Shaping a minibinder against a bacterial DUF4143 domain

The binder covers a patch of a bacterial DUF4143 domain-containing protein where several strands lie beside a helical stretch near the end of the chain. It meets this surface mainly with its second and fourth helices. All structures and outcomes here are computed, and none comes from an experiment.

Target sequence: MCHFLSDVEGYKTDLHFLRDVEGREVDFLVTENRRPWFAVEVKAGSKEVSKNLTYFGQRLEIPFRYQVVSEKDVDIRKDTVRIISLDRFLVSLV

Starting binder: NIFNESDEEIRKIFKSMDPKGKIKFLIYFHIAARNAIYYDPEDIEEFIRVAKVLEELVKDFPPSRRKALIAYLEKLLSLLEKKAAQ

The predicted pose of the binder on its target:
């Protein structure tokens, strides 16, 4: 069972940790006005798409799904997930 | 709130993290700082302080990433300081 830890009236960006009863985890879910905005899973590499990110992305209807990697010069899309290097991800959010 | 800890405690925590943890910390800091800039500036001086500490700490990253991370933190710090002056 997924838990949202925020009940803010939708004025601001909130950050959540995602874990269900089966132990599936995604590092961050970011909401805006209590609506899912984007999710982030941090991985070492880009070889495999995060299954948990795909799972929660579908279940919670998360429009933007990022696998952030320590590997350099990565910005690709696999399925519904954008796999992107840390420095590129941070610049894209500024 | 980790960002209310002293500079020394933040340095200790960050240096103790593995590379994945350091990446998570930077992402978490970015999201929290952005919220201070656009929605809830109550603790904005703490985010300015922590941004300066992180600038120091990212010098421990490999040279190929260090320049990009410092440029990012300078841009974020500029936004934080602009908001604080309002």
């Amino acid at each position: 069972m997924c838990h949202f830890l925020s009940d803010v009236e939708g004025y601001k960006t909130d950050l959540h940790f995602l874990r269900d009863v089966e132990g599936r985890e995604v590092d961050f879910l970011v909401t805006e006005n209590r609506r899912p905005w984007f999710a982030v899973e941090v991985k070492a590499g880009s070889k495999e798409v995060s299954k948990n990110l795909t799972y929660f992305g579908q279940r919670l209807e998360i429009p933007f799904r990022y696998q952030v990697v320590s590997e350099k010069d990565v910005d690709i899309r696999k399925d519904t997930v954008r796999i992107i290097s840390l420095d590129r991800f941070l610049v894209s959010l500024v | 709130n980790i960002f209310n800890e002293s500079d020394e405690e933040i340095r200790k925590i960050f240096k103790s993290m593995d590379p994945k943890g350091k990446i998570k910390f930077l992402i978490y800091f970015h999201i929290a700082a952005r919220n201070a800039i656009y929605y809830d500036p109550e603790d904005i001086e703490e985010f300015i302080r922590v941004a300066k500490v992180l600038e120091e700490l990212v010098k421990d990253f490999p040279p190929s990433r260090r320049k990009a991370l410092i440029a990012y933190l300078e841009k974020l710090l500029s936004l934080l300081e602009k908001k604080a002056a309002q």

Each mutant is built on the reference, the best design so far, and compared with it. Replacements are always in the binder.

What happens with I to A at position 27? Computed binding goes down. Binder I27, in the second helix, lies against target F28, V68, L86 and F89, and the mutant has no reliable placement. Alanine probably leaves too much of this hydrophobic pocket empty.

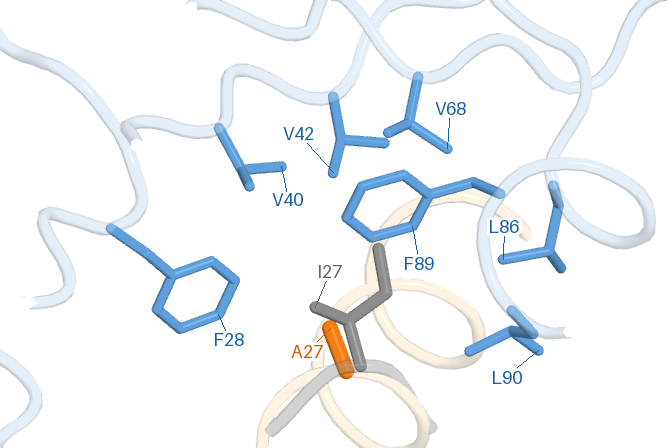
I to A at position 27, overlaid on the earlier pose near target F28, V68, L86 and F89, with the old side chain gray, the new one orange and target residues blue. In every panel, a dashed line is a polar contact in that particular model; only those that persist from model to model count as bonds in the text.

How does I to L at position 27 compare? It scores about level with the reference. Leucine keeps target F28 and F89 and trades V68 and L86 for V40, suggesting that the pocket accepts another aliphatic shape of the same size.

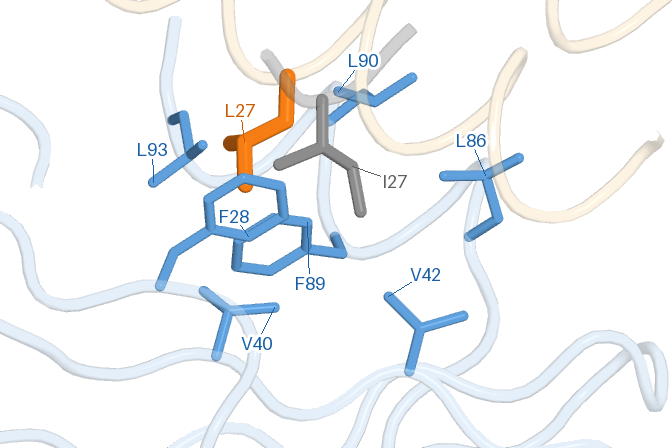
I to L at position 27, with target F28, V40, L86 and F89.

What about I to Y at position 27 together with K to L at position 75? The pair is disfavored by the calculation, and its pose is uncertain. Tyrosine may crowd the pocket, while leucine removes a fourth-helix lysine that rests on target V94. Either could be responsible.

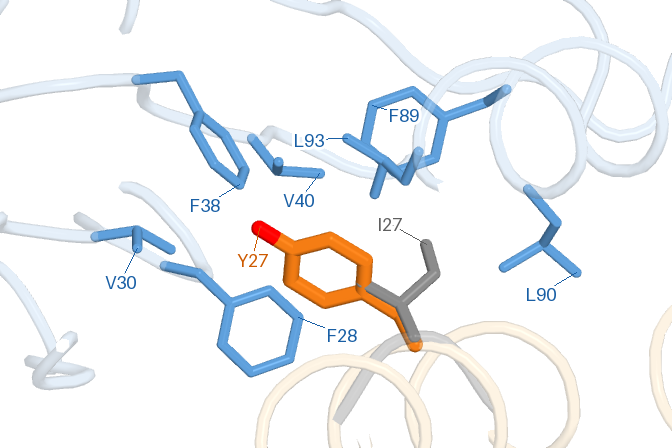
I to Y at position 27, overlaid on the earlier pose near target F28, V40 and F89.

Does Y to L at position 28 change anything? The mutant is less likely to bind, by the model. Binder Y28 covers target L15 and F28 on the strands, and with leucine no dependable arrangement emerges. The broad ring may supply a surface that leucine cannot.

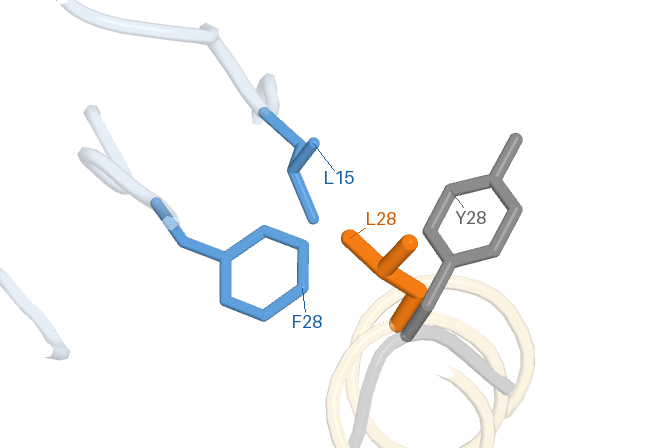
Y to L at position 28, overlaid on the earlier pose near target L15 and F28.

And K to I at position 24? Computed binding hardly moves. The lysine forms a salt bridge with target D27 and touches F28 and V42, whereas isoleucine only leans on D27. That charge pair appears dispensable.

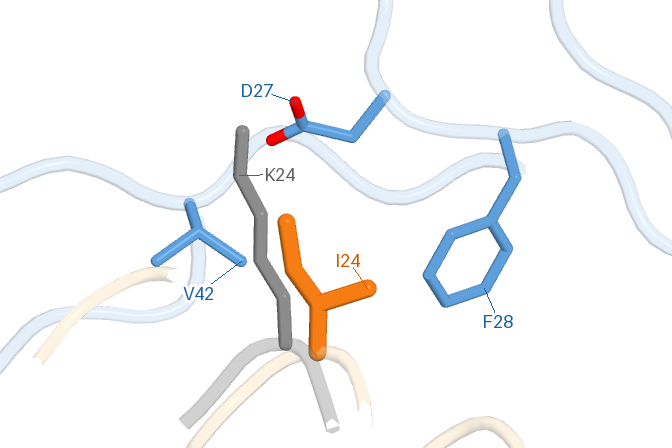
K to I at position 24, with target D27, F28 and V42.

What follows from Y to A at position 39? The calculation has no clear preference. Alanine still touches target K12 but gives up the tyrosine's hydrogen bond to target E32, so that bond seems to add little.

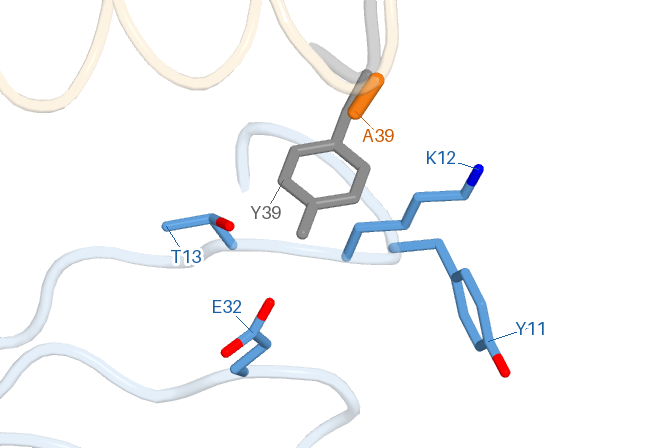
Y to A at position 39, with target Y11, K12 and E32.

How do R to L at position 34 and R to E at position 65 fare together? They roughly tie with the reference. Leucine swaps a hydrogen bond to the target's L93 backbone for nonpolar contact with L93 and V94. Glutamate only grazes target S70, losing the arginine's salt bridge to D87 and backbone bonds to S70 and E71. A gain could be masking a loss.

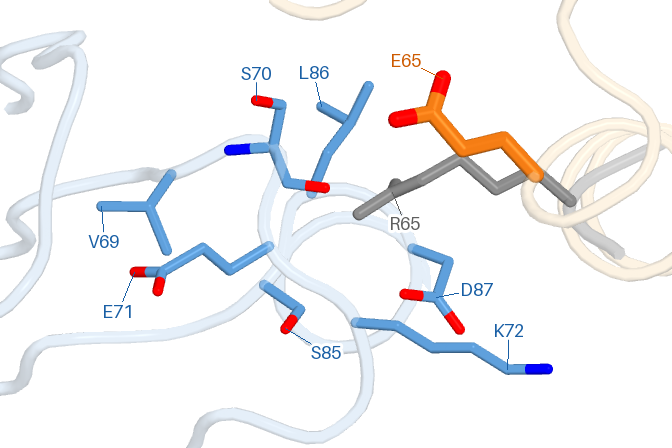
R to E at position 65, with target S70, E71 and D87.

What does Y to W at position 39 do? This mutant is inferior by the score, and the model cannot place it with confidence. Since alanine is tolerated, the likelier trouble is excess bulk beside target K12 and E32.

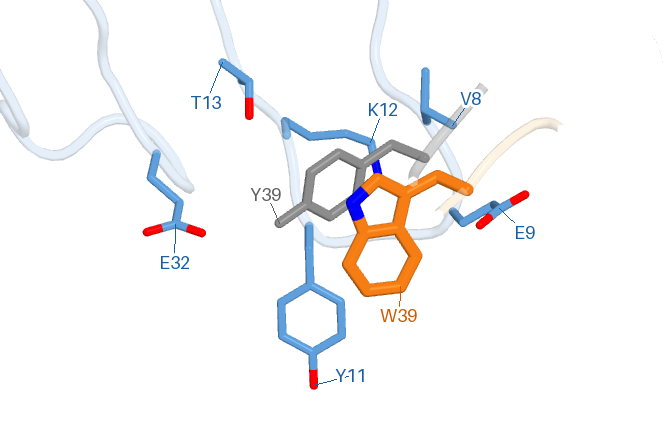
Y to W at position 39, with target Y11, K12 and E32.

Does A to T at position 68 matter? The score is much the same. Both side chains sit against target D87 from the fourth helix, and a few added contacts elsewhere bring no evident benefit. The starting design remains the reference.

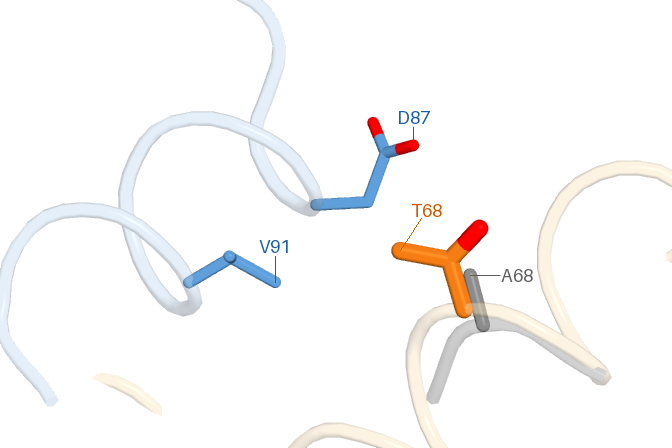
A to T at position 68, with target D87 and V91.

What comes of I to T at position 23? Computed binding goes up, and this mutant becomes the reference. Threonine keeps the isoleucine's contacts with target V42 and L86 but leaves S70. Meanwhile binder N35 gains a hydrogen bond to the target's T13 backbone, and binder L69 reaches target D87. The smaller side chain may let the helices settle differently, though similar gains accompany the neutral replacement at position 68.

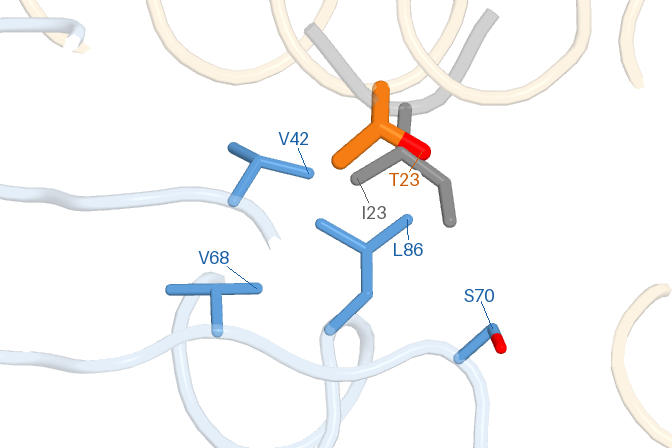
I to T at position 23, with target V42, S70 and L86.

Where does Y to H at position 39 land? It scores alongside the new reference. Contact shifts from target K12 to Y11, consistent with a loop-facing position that tolerates side chains up to tyrosine's size.

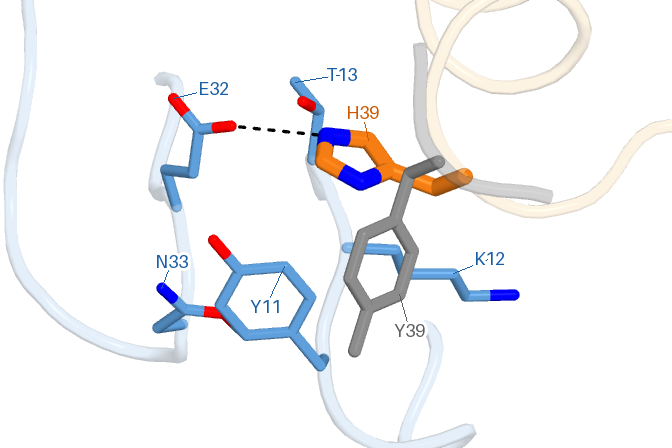
Y to H at position 39, with target Y11, K12 and E32.

What is the effect of N to M at position 35? The mutant scores below the reference and has no trustworthy pose. The asparagine, in the second helix, hydrogen bonds to both backbone and side chain of target T13. Methionine cannot reproduce those bonds and is longer, and either difference could matter.

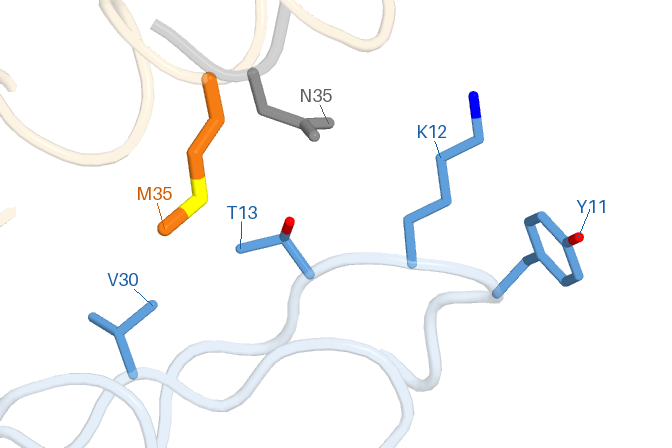
N to M at position 35, with target K12 and T13.

Suppose K to E at position 20, D to Y at position 40 and L to E at position 69 come together? Computed binding goes down sharply, and no convincing complex is predicted. Binder K20 pairs with target D27 and bonds to the V42 backbone, while binder L69 touches target D87, so both glutamates plausibly face like charges. Binder D40, in a loop, only brushes target Y11. The three effects cannot be separated.

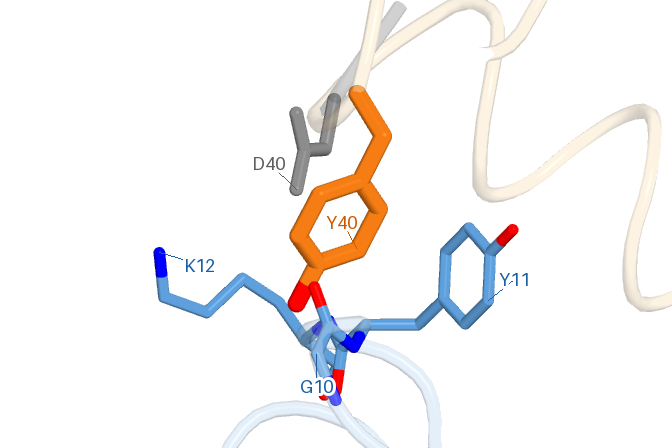
D to Y at position 40, overlaid on the earlier pose near target G10, Y11 and K12.

How about P to D at position 19 with L to F at position 26? The pair is superior by the score and is carried forward. Phenylalanine rests on target L86 and L90, which leucine scarcely reaches. Aspartate comes just within reach of target S70, where proline has no steady contact. Fuller coverage of the nonpolar helix is a plausible cause, but neither replacement is tested alone.

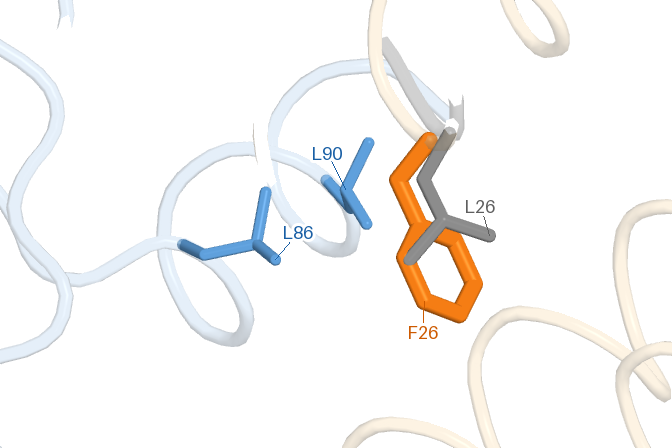
L to F at position 26, with target L86 and L90.

What happens after L to G at position 76? The mutant is far less likely to bind, by the model. The leucine only skims target V94, and glycine loses that touch, while binder I31 also leaves target L15 and V30. So small a direct contact hardly explains the drop, and glycine may instead destabilize the fourth helix.

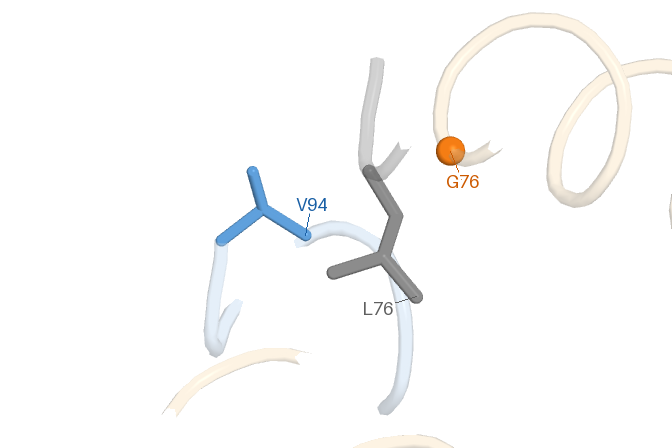
L to G at position 76, with target V94.

Does S to W at position 64 make a difference? Computed binding stays about where it is. Tryptophan lies against target K72, which serine hardly meets, but binder K75 loses target V94. Extra contact at this edge yields no net gain.

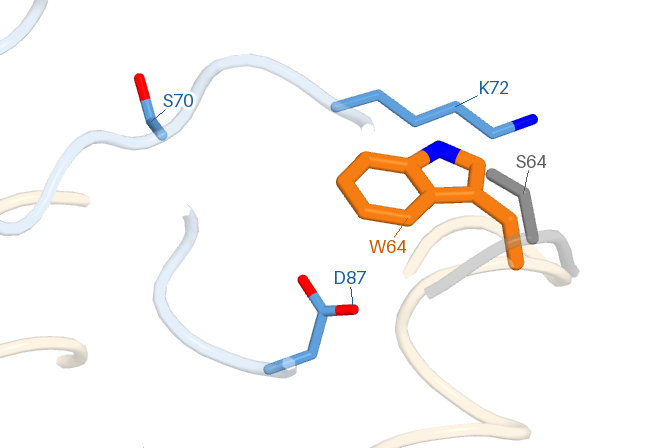
S to W at position 64, with target S70, K72 and D87.

And I to H at position 27? It is strongly disfavored by the calculation, with no settled binding mode. Isoleucine here contacts target F28, V68 and F89, and burying a polar ring among them is probably costly.

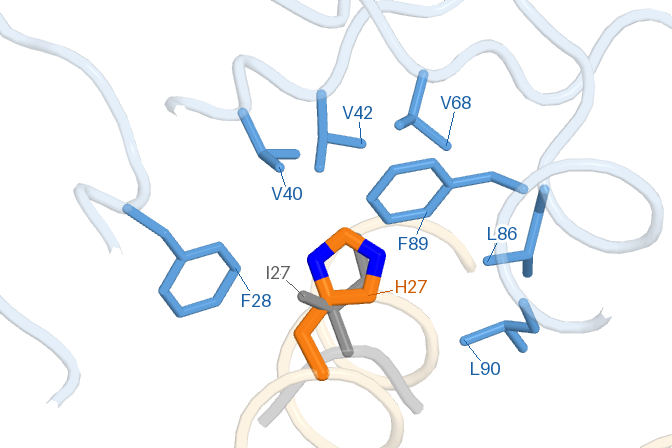
I to H at position 27, with target F28, V68 and F89.

What does K to R at position 75 bring? The mutant scores above the reference and takes its place. Arginine keeps the lysine's contact with target V94 and adds a hydrogen bond to its backbone. Its guanidinium group may suit the exposed oxygens at the target's chain end.

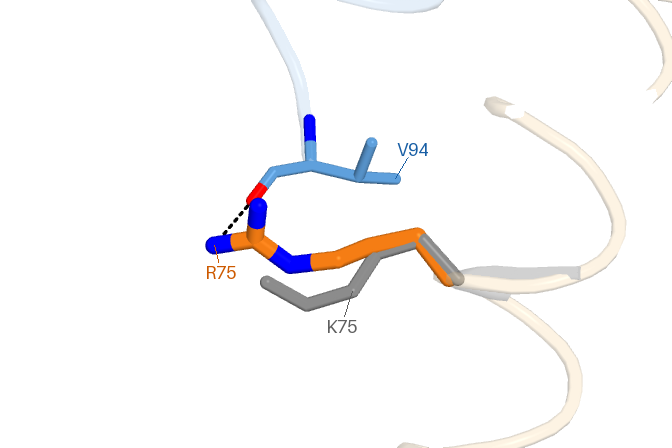
K to R at position 75, with target V94.

What results from I to V at position 27, H to G at position 30 and D to L at position 43? The combination is favored by the calculation and is kept. Valine retains target F28, V68 and F89 and adds V40. Glycine withdraws most of the histidine's contact with target L93, and position 43, in the third helix, has no steady target contact either way. Binder D19 now hydrogen bonds to target S70, and binder Y28 regains target L15 and F28. Smaller side chains may let the second helix sit closer, but no single replacement can take the credit.

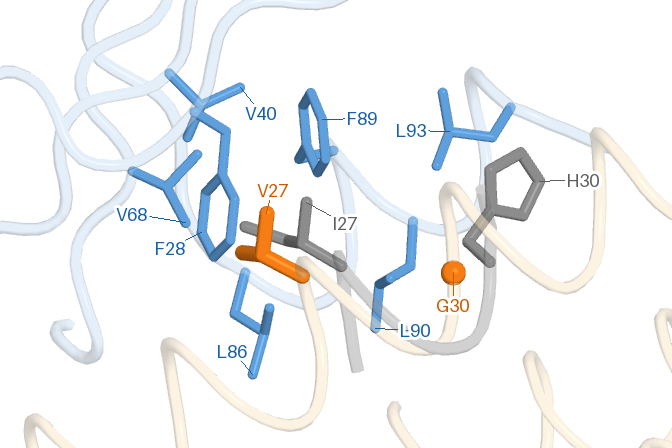
I to V at position 27 and H to G at position 30, with target F28, V40, V68, F89 and L93.

This mutant is the best overall and scores far above the start, with a confidently predicted interface. It carries D19, T23, F26, V27, G30, L43 and R75.

Final binder: NIFNESDEEIRKIFKSMDDKGKTKFFVYFGIAARNAIYYDPELIEEFIRVAKVLEELVKDFPPSRRKALIAYLERLLSLLEKKAAQ

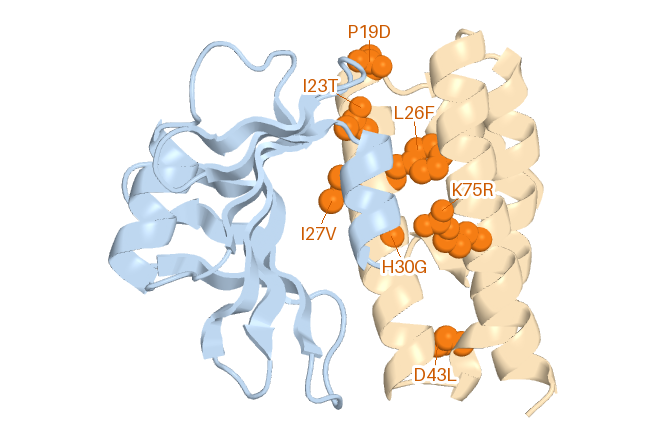
The final complex, with the target pale blue, the binder pale orange and side chains that differ from the start as orange spheres.

The predictions favor a binder whose second helix fills the target's hydrophobic patch around F28, V40, V68 and F89 with a branched aliphatic side chain at position 27. Around it, they favor tyrosine at binder position 28 over target L15 and F28, and threonine at 23 against target V42 and L86. Phenylalanine at 26, covering target L86 and L90, and glycine at 30 are favored only as parts of combinations. In the fourth helix, arginine at 75 and leucine at 76 suit target V94.

Binder positions 24, 39, 64 and 68 look more forgiving. The predictions argue against alanine or histidine at 27, and possibly tyrosine, as well as leucine at 28, methionine at 35, tryptophan at 39 and glycine at 76. More tentatively, they discourage glutamates at binder positions 20 and 69, facing target D27 and D87.